# A nanobody against an Enterobacterales DUF4761 protein

The nanobody covers a largely hydrophobic patch of the target, a DUF4761 domain-containing protein from Enterobacterales, where a helix lies beside strands and charged side chains line the rim. All structures and effects on binding here come from prediction and are best read as reasonable guesses, since none has been measured.

Target: MQQVNYQLIRYKSHCSIYRGFSVHKLPRNATRKITQYRVTLGDDSFGKFDALAQATGFIDRLFEGRK

Starting nanobody: QVQLQESGGGLVAAGGSLRLSCAASGNTDSISWTGWYRQAPGKERELVASIDSTGFTNYADSVKGRFTISRDNAKNTVYLAMASLKPEDTAVYYCAALTIIYLGGHPSGTVPRLYWGQGTQVTVSS

Numbering runs sequentially along each chain, without an antibody scheme. The target's helix presents F58, R61, L62 and F63, and its strands present F21, L41, D44, S45 and F46. Every replacement is made in the nanobody, and each mutant is compared with the parent, the best design up to that point.

## I31→S, P112→T and L114→H

I31 in CDR1 has no steady contact. In CDR3, P112 rests on target F21 and L41, and L114 on target D44 and F46. With the three replacements, predicted binding is reduced.

S31 stays out of contact, and H114 keeps both neighbors while adding a hydrogen bond to D44. T112, however, loses F21 and only grazes L41, and binder T110 leaves target F63. The lost hydrophobic contact may outweigh the polar gains, which include a salt bridge from binder D61 to target K48.

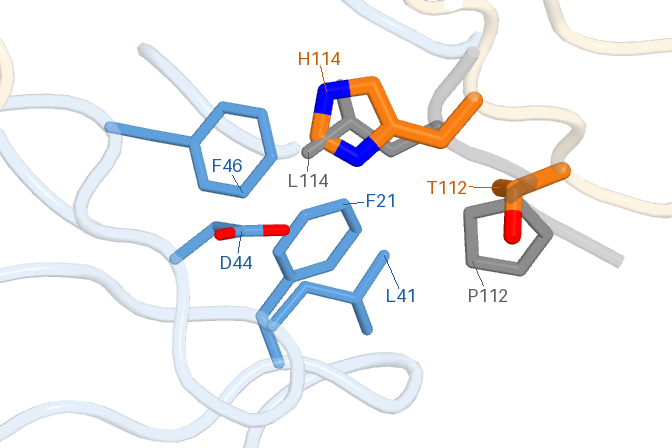
L114→H and P112→T beside target F21, L41, D44 and F46, with old side chains in gray, new ones in orange and target residues in blue. Each close-up shows one of several predicted models, with close polar atoms joined by dashes; the description keeps to bonds found in a majority of the models.

## W33→V

W33 in CDR1 lies against target F46, F58 and L62, spanning strand and helix. With valine there, the modelled interaction gets weaker.

V33 still touches F46 and L62 but no longer F58. Valine is hydrophobic, yet probably too short to fill this space.

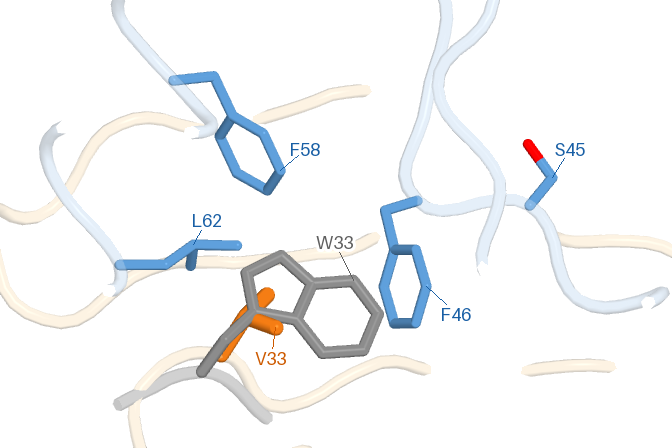
W33→V with target F46, F58 and L62.

## I31→D, S32→T and I100→V

I31 makes no lasting contact, while its CDR1 neighbor S32 hydrogen-bonds to the backbone of target L62 and touches L62 and R66. I100 in CDR3 leans on target F63. Predicted binding is reduced in this mutant.

The contacts change little: D31 finds no partner, T32 keeps the hydrogen bond while trading R66 for G65, and V100 still meets F63. They offer no clear explanation.

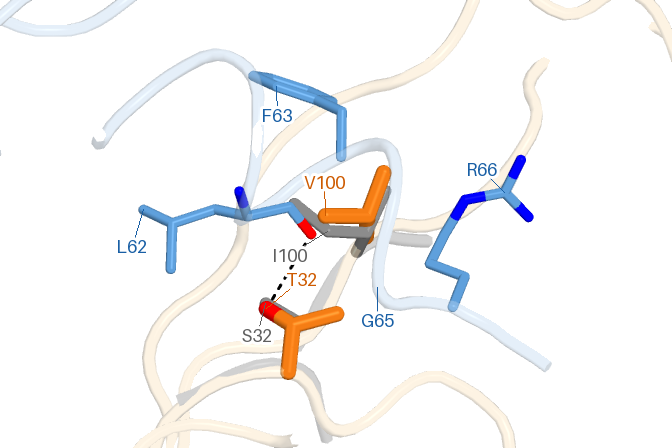
S32→T and I100→V near target L62, F63, G65 and R66.

## S32→L, T110→V and L114→W

S32 sits against target L62 and R66, T110 in CDR3 against target F63, and L114 against target D44 and F46. The modelled interaction becomes much weaker.

No reliable binding arrangement emerges, so the new contacts are unknown. Leucine at 32 and tryptophan at 114 both add bulk where the parent already meets the target, making crowding a possible cause.

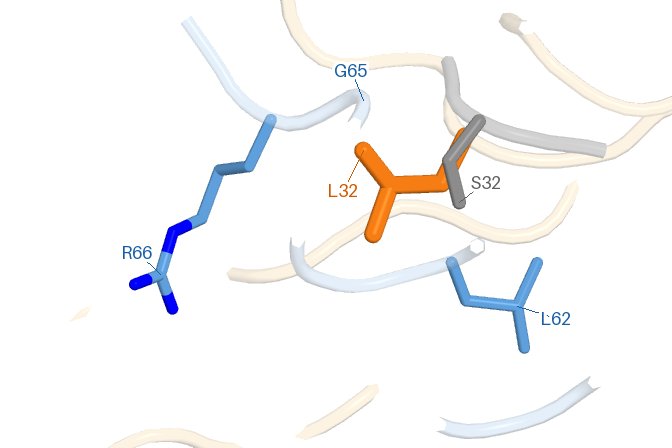
S32→L with target L62, G65 and R66.

## I31→E, W33→Y and T110→W

I31 is free of steady contacts, W33 touches target F46, F58 and L62, and T110 touches target F63. Predicted binding is essentially unchanged, and the parent stays.

Y33 retains all three partners, suggesting that a single aromatic ring can cover this site. E31 brushes target G65, and W110 lies against target R66 instead of F63. Gains and losses among the three could cancel.

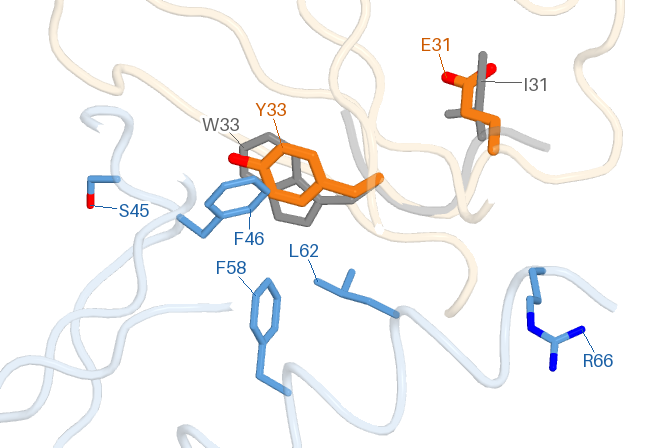
W33→Y and I31→E with target F46, F58, L62 and R66.

## D29→E, I31→Y and D52→Y

D29 in CDR1 lightly touches target R66, I31 has no regular partner, and D52 in CDR2 forms a salt bridge with target R61. Together the replacements sharply reduce predicted binding.

Neither E29 nor Y31 holds a contact. Y52 lies against target F58, R61 and L62 and hydrogen-bonds to the F58 backbone, but cannot pair with the arginine's charge. Losing the salt bridge is a plausible cause, for which extra contact apparently does not compensate.

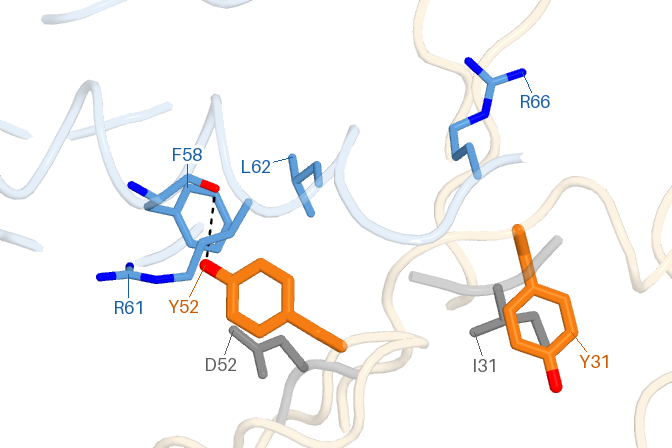
D52→Y and I31→Y with target F58, R61, L62 and R66.

## S108→A

S108 in CDR3 has no steady contact with the target. Alanine leaves the modelled interaction about as strong as before and is not carried forward.

A108 is also out of contact, so the missing hydroxyl probably has no role at the interface.

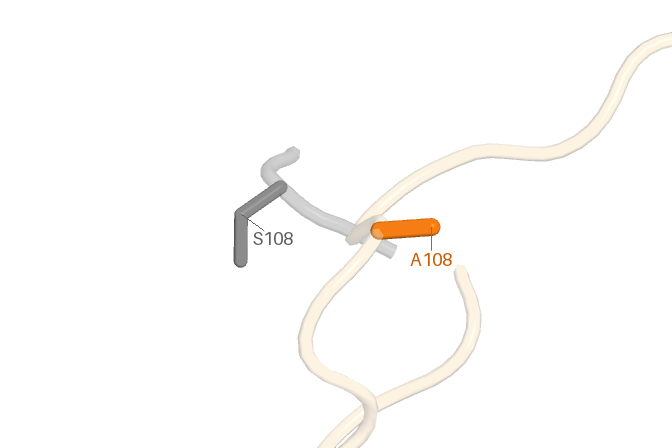
S108→A, with the parent laid onto the mutant's pose and no target residue close enough to draw.

## W33→F

The indole of W33 contacts target F46, F58 and L62. Phenylalanine improves predicted binding, and this mutant becomes the parent.

F33 keeps all three partners, including the F58 that valine misses. A compact ring without a polar group may sit more comfortably among these hydrophobic side chains. The salt bridge from binder D61 to target K48 also appears, but it occurs in weaker mutants too and is unlikely to explain the gain alone.

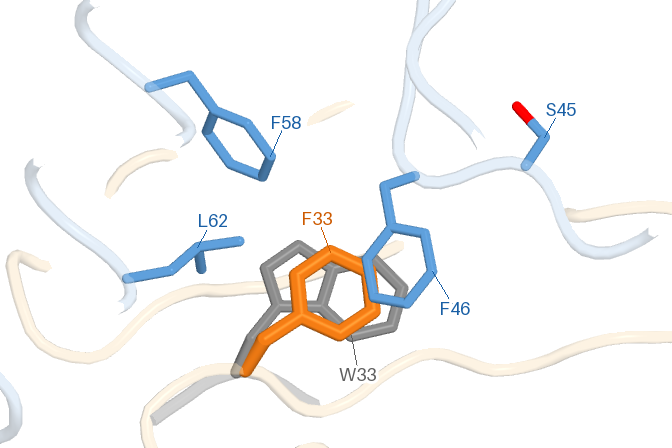
W33→F with target F46, F58 and L62.

## T110→S

T110 rests against target F63. With serine, predicted binding stays about the same, and threonine is retained.

Lacking the methyl group, S110 only skims F63. This contact seems to contribute little.

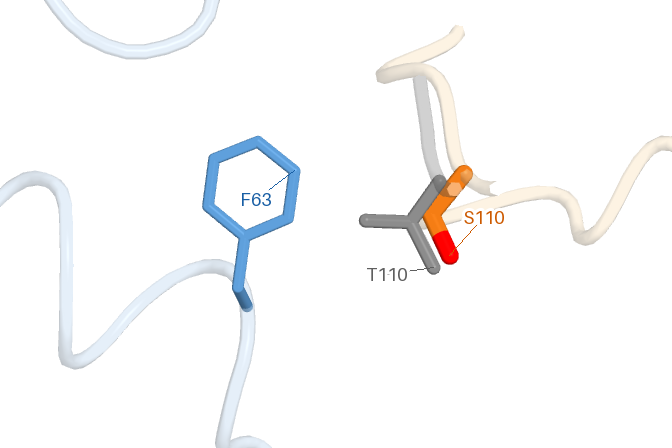
T110→S beside target F63.

## S32→G, F33→T and S50→R

S32 hydrogen-bonds to the backbone of target L62, F33 contacts target F46, F58 and L62, and S50 in CDR2 just reaches target F46. Predicted binding falls steeply.

The mutant cannot be placed on the target with confidence. It removes the ring from the hydrophobic patch and introduces a long, charged side chain beside it. Either could be costly, as could the glycine.

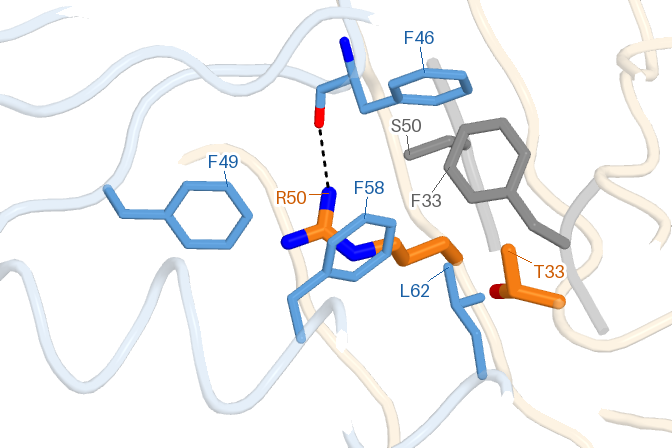
F33→T and S50→R with target F46, F49, F58 and L62.

## S32→G

Here the only change is to S32, which touches target L62 and bonds to its backbone. The modelled interaction weakens, though less than in the preceding triple mutant.

G32 loses the hydrogen bond and hardly meets L62. Binder F33 also loses L62, and framework R45 and W116 both let go of target D44. Serine may help seat CDR1, so that a more flexible glycine disturbs contacts well beyond its own.

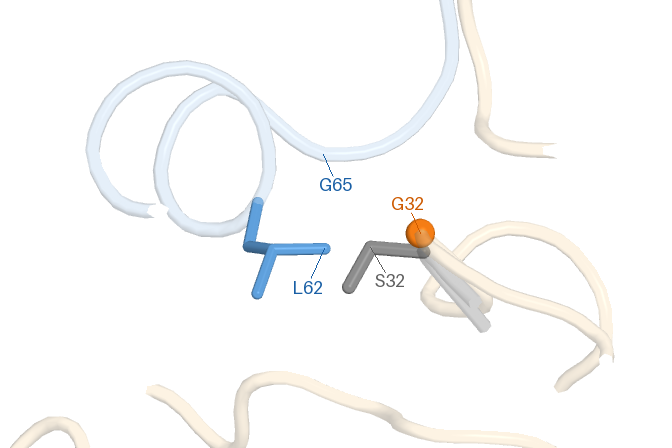
S32→G near target L62 and G65.

## T54→L, Y102→F and P112→R

T54 in CDR2 grazes target R61, Y102 in CDR3 grazes target F63, and P112 lies on target F21 and L41. Predicted binding is improved, and all three replacements pass into the new parent.

L54 lies along target R61 and E64, and F102 against target F63 and K67. Long charged side chains have hydrocarbon stems that can suit such nonpolar partners. R112 gives up L41 but, unlike the earlier threonine, keeps F21, and it hydrogen-bonds to the backbone of target R19. Binder I100 gains target R66, while the D61 salt bridge to target K48 disappears. Broader coverage of the rim may explain the gain, but no single replacement can be credited.

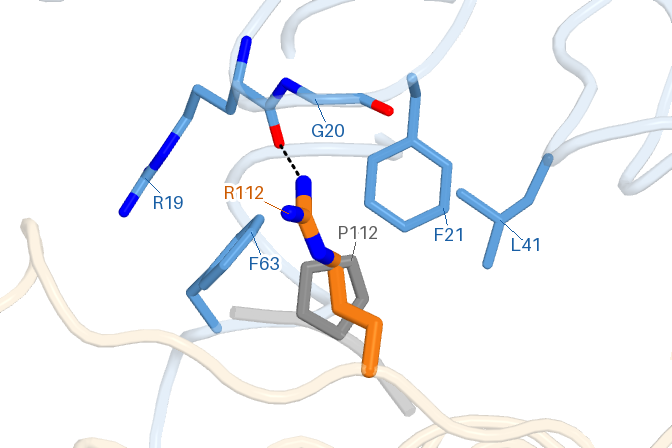
P112→R with target R19, G20, F21 and L41.

## S30→N, S32→A and D52→L

In this parent, S30 in CDR1 brushes target R66, S32 touches target L62 without its earlier hydrogen bond, and D52 pairs with target R61. The result is a far weaker modelled interaction.

No dependable pose is found. Leucine, like tyrosine before it, removes the negative charge facing R61, although the CDR1 replacements may share responsibility.

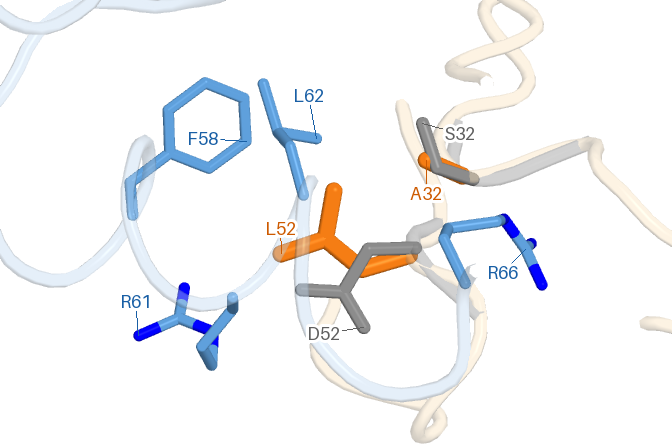
D52→L and S32→A, with the mutant laid onto the parent's pose near target F58, R61, L62 and R66.

## S32→A, D52→L and T110→S

S32 contacts target L62, D52 forms the salt bridge to target R61, and T110 now only skims target F63. Predicted binding is greatly reduced.

Again the complex is too uncertain to show contacts. T110→S made little difference in an earlier parent, so suspicion falls on S32→A and D52→L, the pair shared with the preceding mutant. Their separate effects remain unknown.

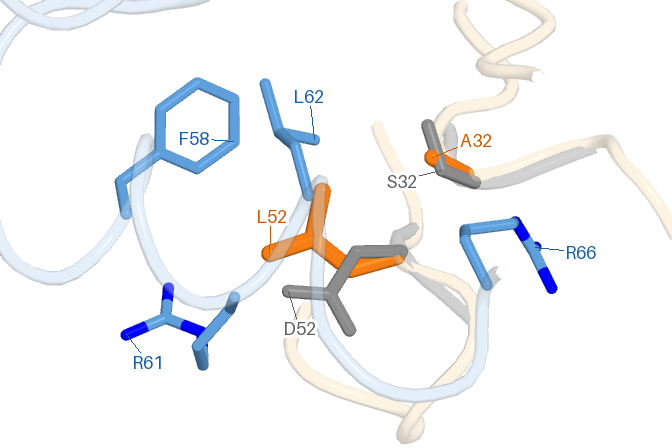
S32→A and D52→L beside target F58, R61, L62 and R66, with the mutant superimposed on the parent's pose.

## S30→D, F33→M and P107→I

S30 makes slight contact with target R66, F33 meets target F46, F58 and L62, and P107 in CDR3 rests on target Y6. The modelled interaction gets weaker.

D30 gains a salt bridge and a backbone hydrogen bond with R66. However, M33 misses F58, as valine did, and I107 loses Y6. The new charge pair seems insufficient to offset these lost contacts with aromatic rings.

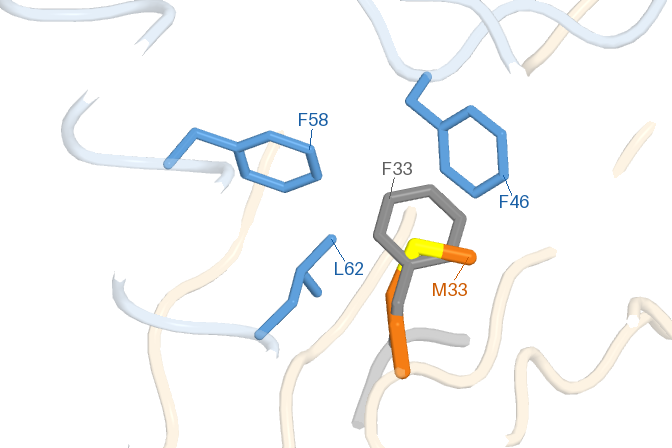
F33→M with target F46, F58 and L62.

## F33→P, F102→I and L114→R

F33 sits among target F46, F58 and L62, F102 against target F63 and K67, and L114 against target D44 and F46. This combination causes a large drop in predicted binding.

The prediction settles on no convincing pose. Two aromatic rings are gone, proline may distort CDR1, and arginine brings a charge next to F46, even if D44 could partner it. Any of these may contribute.

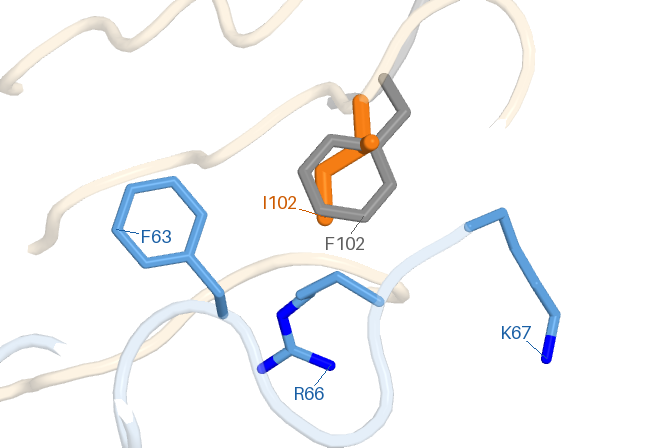
F102→I, with the mutant laid onto the parent's pose beside target F63, R66 and K67.

## The resulting design

The best design carries W33→F, T54→L, Y102→F and P112→R. Its predicted binding is improved over the starting nanobody, and its modelled interface is moderately confident.

Final nanobody: QVQLQESGGGLVAAGGSLRLSCAASGNTDSISFTGWYRQAPGKERELVASIDSLGFTNYADSVKGRFTISRDNAKNTVYLAMASLKPEDTAVYYCAALTIIFLGGHPSGTVRRLYWGQGTQVTVSS

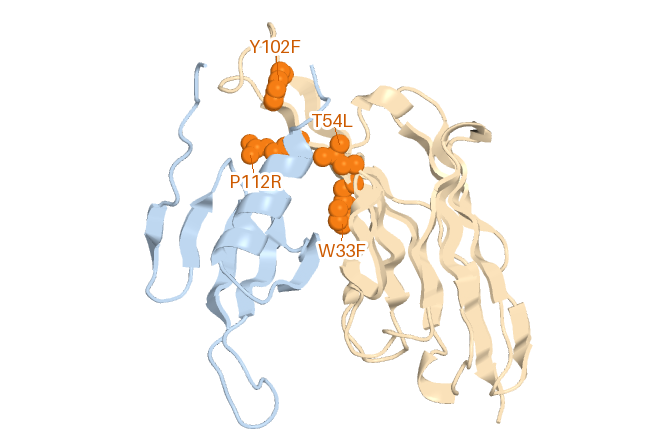
The whole final complex, with the target in pale blue, the nanobody in pale orange and side chains that differ from the start as orange spheres.

## What this target wants

The predictions favor an aromatic ring at binder position 33 that reaches target F46, F58 and L62 together, with phenylalanine the best tried. They also favor serine at 32, against target L62, and aspartate at 52, opposite target R61. Every mutant that alters either fares worse, although only S32→G is tested alone.

Around this center, the favored design uses hydrophobic side chains: L98 and L114 on target F46, I100 and F102 on target F63, and L54 and F56 along target R61. R112 covers target F21 while bonding to the target backbone, and its support, like that for L54 and F102, comes from one combined gain. Framework Y37 and R45 hold target S45 and D44 through a backbone hydrogen bond and a salt bridge, though neither is varied.

Binder positions 108 and 110 appear to tolerate small changes. The predictions argue against a non-aromatic residue at 33, glycine at 32 and probably loss of the charge at 52, and against giving up hydrophobic contact in exchange for a salt bridge at the rim.